# Redesigning a minibinder against a Corynebacterium FHA domain-containing protein

A tryptophan, with its broad aromatic ring, stands out on a strand of this target, an FHA domain-containing protein from Corynebacterium. Around it lie other strand residues and several loops. The binder is a small helical protein of 81 residues.

Target sequence: MRATVEISSIDDVPEALRALTDREPSEWVALRAVDTTPGGKLRVYAGRLAGRHQPGPNGTLAAELRVAPGAQVTVWVESGHEHYVLAQSEGLRLDGTALERGQVGRIAAGHLAVTLRNTGEETGRALLFGRVS

Starting binder: SEERNKLVAELLHLMKEHVGEKKAKKFAKYLLKKDFKKAKKIMKGSPMAPKTDKEYDELLKKYAEYAKPFSLEELKKIIEQ

The two are predicted to dock like this:
């Protein structure tokens, strides 16, 4: 079951969320792909994700994701949050929706996971934000 | 509630997608029985990003409660959709 992704821009991401990437991140955690290993990695600037935790405002998430070329990773998220994914590289698809570099995909609250696929030949790069909605 | 029902359905579909229909049906059975050890083992077999054991336990406790109004047959039907 794929989430509906609304294409938007970085300016539509709340500034308070964007500012969280200035914080000290967690250690990287490895992510598995369905068909390859390694699939990628992530680290957290604020909130909880994939077993990593960093202090931050209640009900917020900021994380950085790397996805190997050709890989697809799925990450558990808080269903009470709306989420924003900023594509920082080409070839990324968020829950089946293509994101151009610089675009943001917005997912309304009500989903347990997001899936990021990298169809490109370079490491995929994205930021993931969430907040209680 | 309708929101809780949608979340149960999403959890079951995520399990189907990542561990297959047969294991997703076993997961549904273990969820209703509150056999969290076996349910967690199925979740850990998924390629989805990891959770801590505490986080799995919290998820399973919550979703066992959300799944309570359903029969196993109803959950299996959701998985088959």
């Amino acid at each position: 079951m794929r989430a509906t992704v609304e294409i938007s821009s970085i300016d539509d991401v709340p500034e308070a969320l964007r500012a969280l990437t200035d914080r000290e991140p967690s250690e990287w955690v490895a992510l598995r792909a369905v068909d390859t290993t390694p699939g990628g990695k992530l680290r957290v600037y604020a909130g909880r994700l994939a077993g990593r935790h960093q202090p931050g405002p209640n009900g917020t998430l900021a994380a950085e994701l790397r996805v190997a070329p050709g890989a697809q990773v799925t990450v558990w998220v808080e269903s009470g949050h709306e989420h924003y994914v900023l594509a920082q590289s080409e070839g990324l698809r968020l829950d089946g929706t293509a994101l151009e570099r610089g675009q943001v995909g917005r997912i309304a609250a009500g989903h347990l996971a997001v899936t990021l696929r990298n169809t490109g030949e370079e490491t995929g790069r994205a930021l993931l934000f969430g907040r209680v909605s | 509630s309708e929101e809780r029902n949608k979340l149960v359905a999403e959890l079951l579909h995520l399990m189907k997608e990542h561990v297959g229909e047969k294991k997703a049906k076993k997961f549904a059975k273990y969820l209703l029985k509150k056999d969290f050890k076996k349910a967690k083992k199925i979740m850990k077999g998924s390629p989805m990003a990891p959770k801590t054991d505490k986080e799995y336990d919290e998820l399973l406790k919550k979703y066992a409660e959300y799944a309570k109004p359903f029969s196993l047959e109803e959950l299996k039907k959701i998985i088959e959709q």

Nothing here is measured: both the structures and the effects on binding are computed.

At the start, the binder's first helix lies against the target's Trp76, Leu112 and Ala113, while a binder loop spanning positions 46 to 51 runs beside the target's strand from Thr74 to Trp76. Each candidate is made from the best design so far and compared with it. Every residue that changes belongs to the binder.

## Leu59 to Val

Leu59, in the fourth helix, rests against the target's Trp76. True or false: the Val variant is predicted to bind better than the starting design.

Prediction: False, it underperforms. Val59 has no stable contact with the target, and the binder's Met15 also leaves Trp76. Valine is a carbon shorter and probably cannot reach the ring.

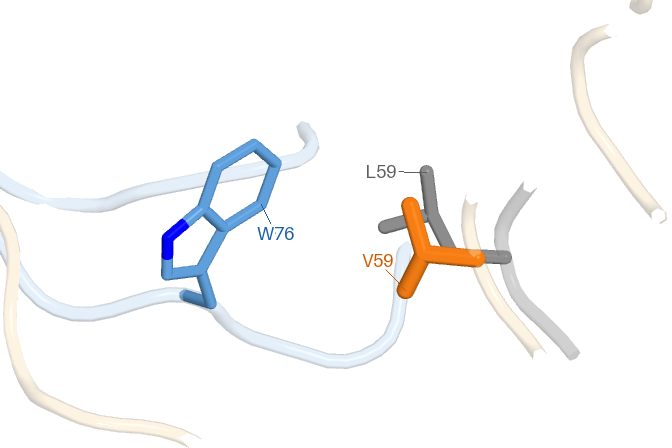
Leu59 to Val beside the target's Trp76, with the old side chain gray, the new one orange and target residues blue. In every panel, a dashed line is a polar contact in that particular model; a bond that most other predictions lack is treated as absent in the text.

## Ser46 to Gln

Ser46, in the loop, makes a backbone hydrogen bond with the target's Arg32. Is predicted binding gained or reduced with Gln?

Prediction: Greatly reduced. That bond disappears, and Gln46 only grazes Trp76. The binder's Pro50 picks up the target's Val29, but Met15 loses Trp76 and His18 loses its hydrogen bond to the target's Thr74. Such scattered effects suggest that the larger side chain shifts the loop.

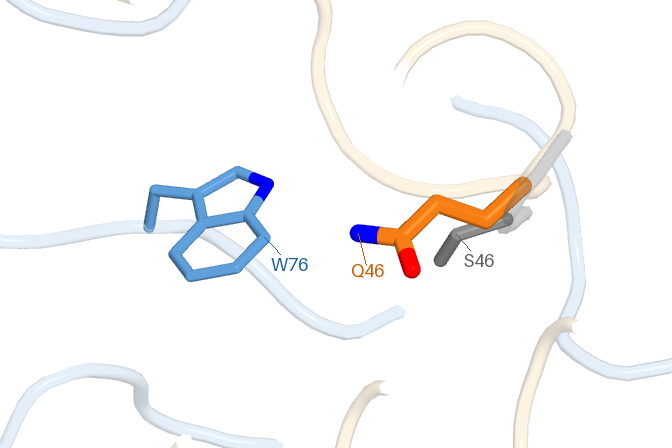
Ser46 to Gln, shown with the target's Trp76.

## Pro47 to Trp

Pro47, next along the loop, sits against the target's Val34. Is Trp a neutral change for predicted binding?

Prediction: No, it is strongly detrimental. Trp47 gives up Val34 and merely brushes the target's Arg32. Proline restricts the backbone and offers a compact nonpolar surface, and the bulky replacement may sacrifice both advantages.

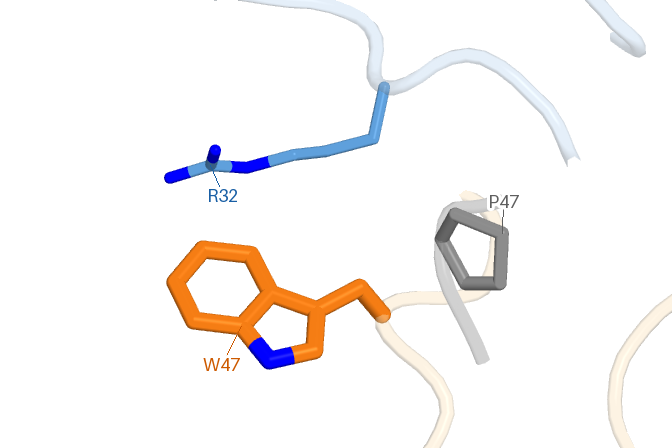
Pro47 to Trp near the target's Arg32, with the old binder laid onto the new pose.

## Ala49 to Arg

Ala49, in the loop, forms a backbone-to-backbone hydrogen bond with the target's Thr74 and touches its Val75. Is Arg expected to be favourable or unfavourable for binding?

Prediction: Very unfavourable. Arg49 holds no lasting contact, and the binder's Met15 comes off Trp76. Backbone pairing requires the chains to lie close, which probably leaves little room for anything larger than alanine.

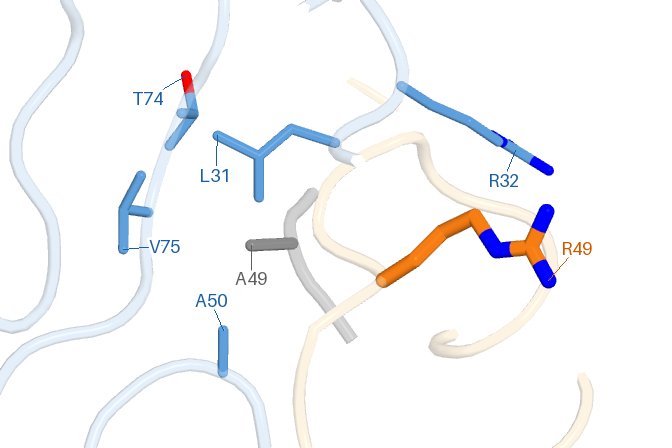
Ala49 to Arg among the target's Leu31, Arg32, Ala50, Thr74 and Val75.

## Met48 to Leu

Met48, also in the loop, lies against the target's Thr74 and Trp76. Compared with the best design so far, does the Leu version have improved predicted binding?

Prediction: No, binding declines. Leu48 touches the same residues and the binder's Leu14 gains Trp76, but His18 loses its hydrogen bond to Thr74. Both side chains are nonpolar, so the difference may lie in shape.

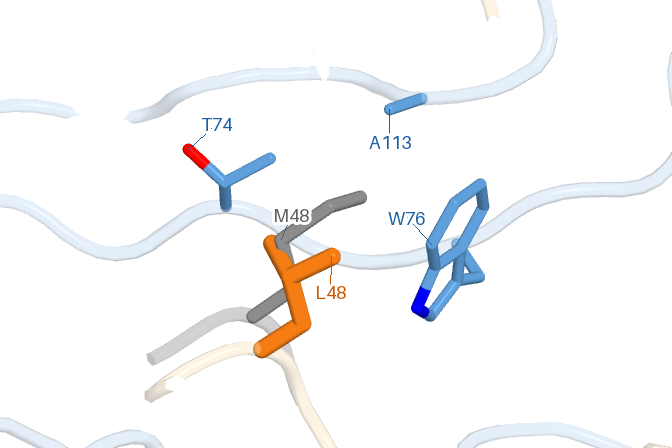
Met48 to Leu with the target's Thr74, Trp76 and Ala113.

## Leu7 to Arg

Leu7, in the first helix, meets the target's Leu112. True or false: the Arg variant is predicted to outperform the best design so far.

Prediction: False, it falls far behind. The binder's placement becomes too uncertain to assign new contacts. A charged group may be a poor substitute for leucine beside this nonpolar residue.

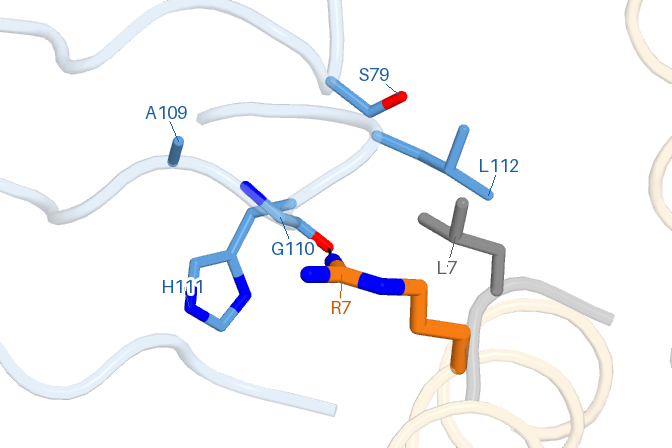
Leu7 to Arg near the target's Ser79 and its stretch from Ala109 to Leu112.

## Glu55 to Val

Glu55, in the fourth helix, just brushes the target's Gly51. Does modelled binding rise or fall with Val?

Prediction: It falls sharply. Val55 brushes Gly51 too, and the binder's His18 loses its hydrogen bond to Thr74. These contacts hardly explain so large a drop. Removing a negative charge near the target's Arg48 may matter, as may valine's low preference for helices.

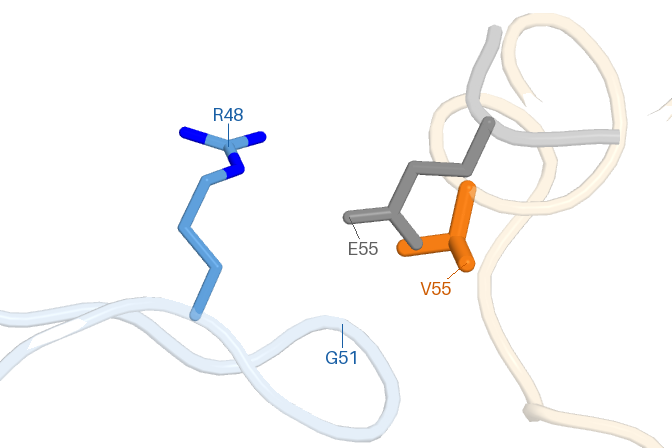
Glu55 to Val with the target's Arg48 and Gly51.

## Lys6 to Arg

Lys6, in the first helix, makes no consistent contact with the target. Is Arg neutral as far as predicted binding goes?

Prediction: No, it is beneficial. Arg6 lies against the target's Gly110 and hydrogen-bonds to its backbone. The charge is unchanged, so the gain probably comes from arginine's longer reach and flat, donor-rich tip. The binder's His18 loses its bond to Thr74 here as well, so that loss alone need not sink a candidate. Arg6 is carried forward.

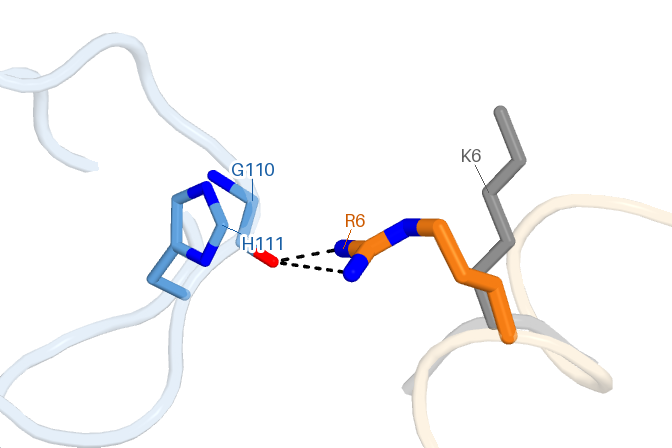
Lys6 to Arg beside the target's Gly110 and His111.

## Glu10 to His

Glu10, a helical turn from Arg6, touches the target's Met1, His111 and Leu112 and hydrogen-bonds to the Leu112 backbone. Is His predicted to help or harm binding?

Prediction: It does considerable harm. His10 keeps all those contacts, and the binder's Ala49 gains a backbone hydrogen bond with Trp76, but Arg6 lets go of Gly110 entirely. Glutamate's negative charge may help hold the neighbouring arginine in position.

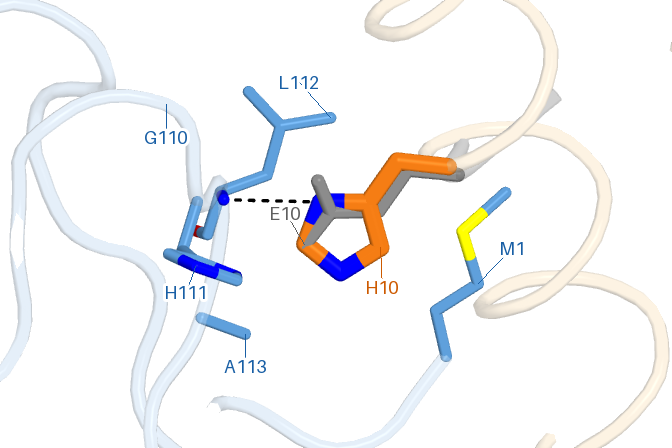
Glu10 to His with the target's Met1 and its stretch from Gly110 to Ala113.

## Met48 to Ile

Met48 still rests on the target's Thr74 and Trp76. Does the Ile version improve on the best design so far in predicted binding?

Prediction: Yes, binding improves. Ile48 keeps those partners and adds the target's Val75, although the binder's Leu7 eases off Leu112 and Leu59 off Trp76. Unlike methionine and leucine, isoleucine branches right next to the backbone. That favours an extended chain and may suit a loop lying along a strand. Ile48 is kept alongside Arg6.

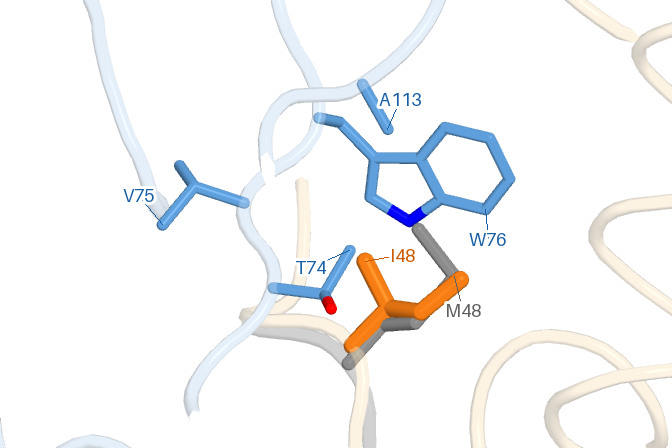
Met48 to Ile with the target's Thr74, Val75, Trp76 and Ala113.

## Ala9 to Leu

Ala9, in the first helix, has only a glancing contact with the target's Met1. True or false: the Leu variant is expected to outperform the best design so far.

Prediction: False, the two roughly tie. Leu9 makes the same faint contact, and the binder's Thr52 gains one with the target's Gly51. The extra nonpolar surface seems to find little to cover at this edge. Ala9 stays.

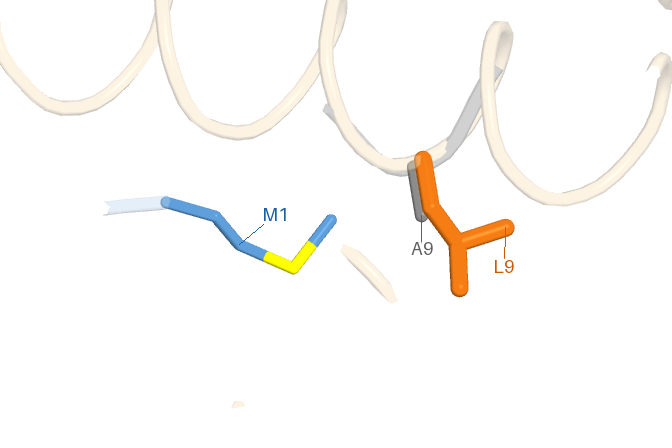
Ala9 to Leu near the target's Met1.

## Lys16 to Arg and Pro50 to Gln

Lys16, in the first helix, has no regular partner on the target. Pro50, in the loop, now makes a backbone-to-backbone hydrogen bond with the target's Gly51. Is predicted binding gained or reduced with both changes together?

Prediction: Gained. Arg16 likewise finds no partner, and Gln50 keeps the backbone bond. Elsewhere, the binder's Glu55 forms a salt bridge with the target's Arg48. Replacing proline might let the loop settle differently, but neither change is tested alone, so neither can take the credit. Both are carried forward.

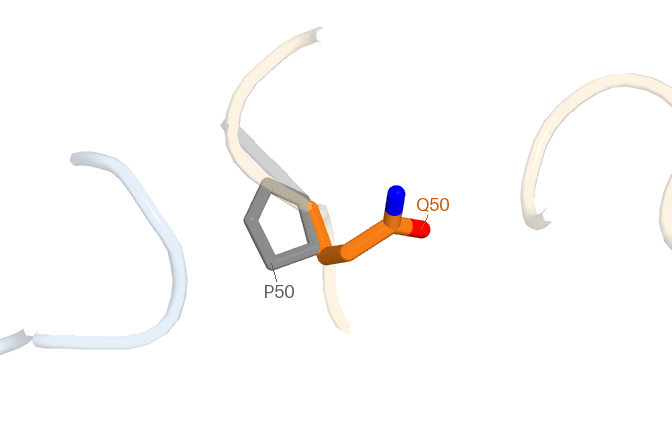
Pro50 to Gln, with no target residue near enough to be drawn.

## Ile48 to Met

Ile48 lies along the target's Thr74, Val75 and Trp76. Is restoring Met a neutral change for modelled binding?

Prediction: No, it is detrimental. Met48 keeps Thr74 and Trp76 but loses Val75, and the binder's Leu59 returning to Trp76 does not compensate. This supports the idea that isoleucine's shape fits the strand, even with Arg16 and Gln50 present.

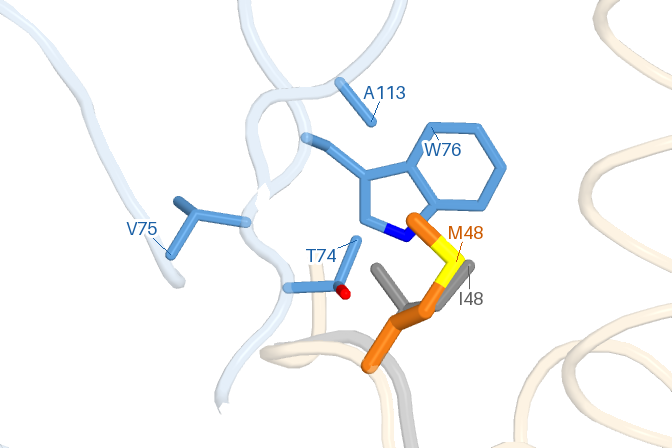
Ile48 to Met with the target's Thr74, Val75, Trp76 and Ala113.

## Leu7 to Phe

Leu7 now only skims the target's Ser79, Gly110 and Leu112. Is Phe favourable or unfavourable for predicted binding?

Prediction: Unfavourable. Phe7 settles against Ser79 and Gly110, while the binder's Arg6 stops lying against Gly110. The ring may crowd its neighbour. Since arginine at position 7 also fares badly, this spot seems to prefer a nonpolar side chain of moderate size.

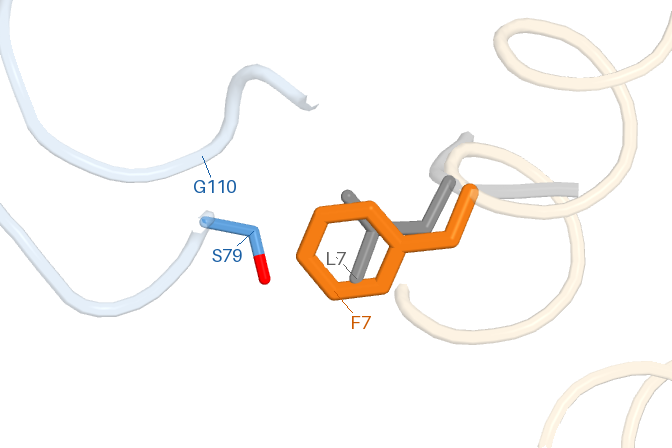
Leu7 to Phe beside the target's Ser79 and Gly110.

## Glu10 to Thr

Glu10 touches the target's His111 and Leu112 and hydrogen-bonds to the Leu112 backbone. Is the Thr version predicted to bind better than the best design so far?

Prediction: No, binding declines steeply. Thr10 still touches Leu112 but loses His111 and the hydrogen bond, probably because it is too short. Histidine keeps that bond and also does poorly, so glutamate's charge may matter along with its reach.

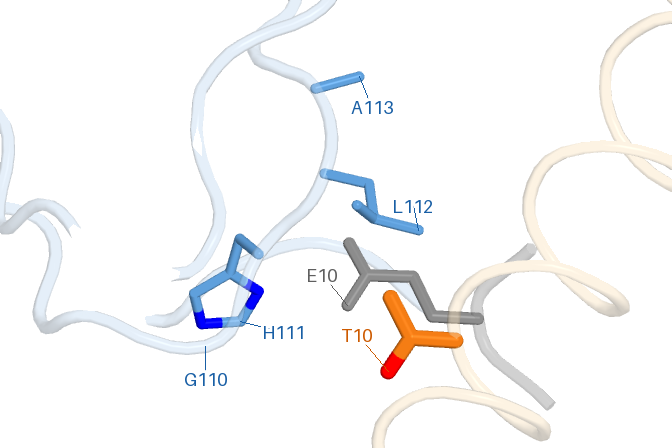
Glu10 to Thr with the target's Gly110, His111, Leu112 and Ala113.

## Tyr56 to Glu

Tyr56, in the fourth helix, makes only light contact with the target's Trp76. True or false: the Glu variant is predicted to outperform the best design so far.

Prediction: False, it underperforms by a wide margin. Glu56 has no persistent target contact. Losing so slight a touch does not account for the result. Tyrosine may support the binder's own fold, or a charge may be unwelcome near the nonpolar cluster around Trp76.

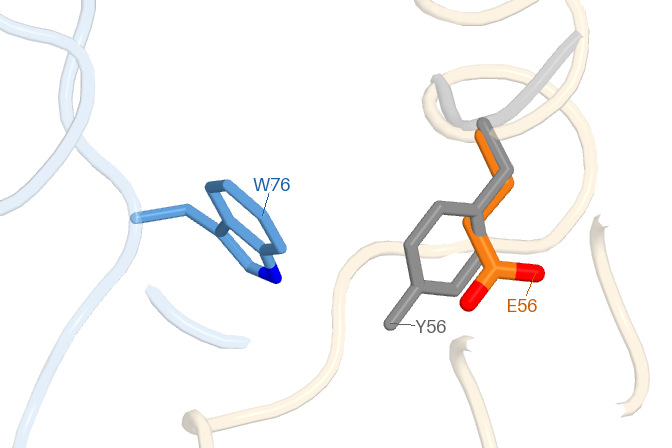
Tyr56 to Glu near the target's Trp76.

## Ala49 to Asn

Ala49 still pairs its backbone with the target's Thr74 and touches Val75. Is computed binding gained or reduced with Asn?

Prediction: Reduced. Asn49 makes no stable contact, and the binder's Gln50 loses its backbone bond with the target's Gly51. As with arginine, a larger, polar side chain appears to keep the loop from lying close to the strand.

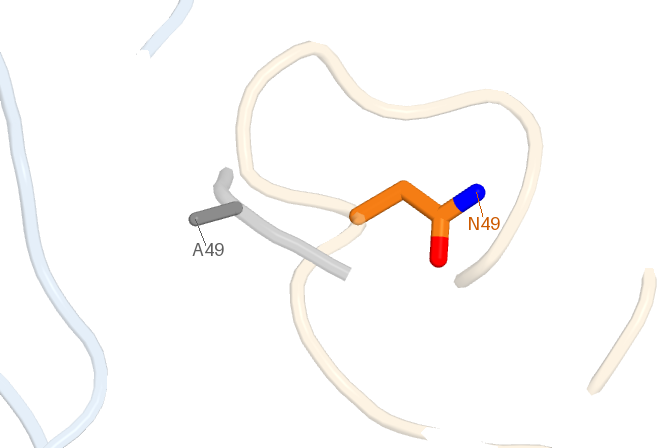
Ala49 to Asn, with the old binder laid onto the new pose and no target residue near enough to be drawn.

## The best design and what the target wants

The best design carries Lys6 to Arg, Lys16 to Arg, Met48 to Ile and Pro50 to Gln. It is predicted to bind far better than the starting design, and its interface is modelled with confidence.

Final binder: SEERNRLVAELLHLMREHVGEKKAKKFAKYLLKKDFKKAKKIMKGSPIAQKTDKEYDELLKKYAEYAKPFSLEELKKIIEQ

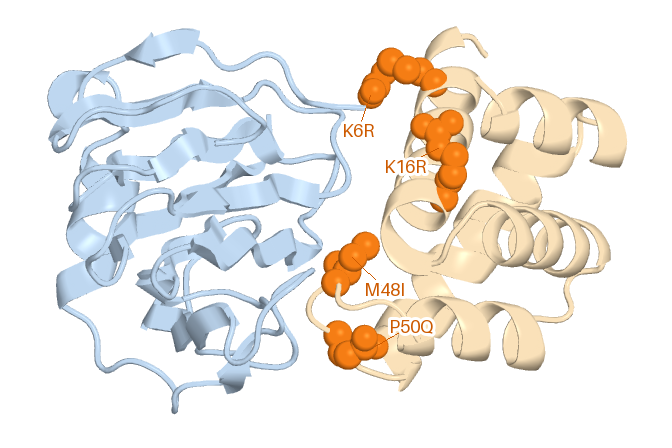
The whole final complex, with the target pale blue, the binder pale orange and the side chains that differ from the start as orange spheres.

The predictions favour nonpolar cover for the target's Trp76 and Leu112. The binder's Leu11, Met15, Met43, Ile48 and Lys51 surround Trp76, while Leu11, Leu14 and Tyr63 meet Leu112. Of these, only position 48 is varied, and isoleucine is preferred there over methionine, which in turn beats leucine.

Along the target's Thr74 and Val75, the predictions favour a close-fitting loop with a small alanine at binder position 49, paired backbone to backbone. The binder's His18 adds a hydrogen bond to Thr74, and Gln50 bonds to the backbone of the target's Gly51.

At the edges, they favour long, charged side chains on the binder: Arg6 for the backbone of the target's Gly110, Glu10 for the backbone of Leu112, and Glu55 for the positive charge of Arg48.

They argue against larger residues at binder positions 46, 47 and 49, charge or an aromatic ring at 7, a shorter side chain at 59, and the loss of either glutamate at 10 or 55. They also favour keeping Tyr56, a reminder that a residue can matter even when it hardly meets the target.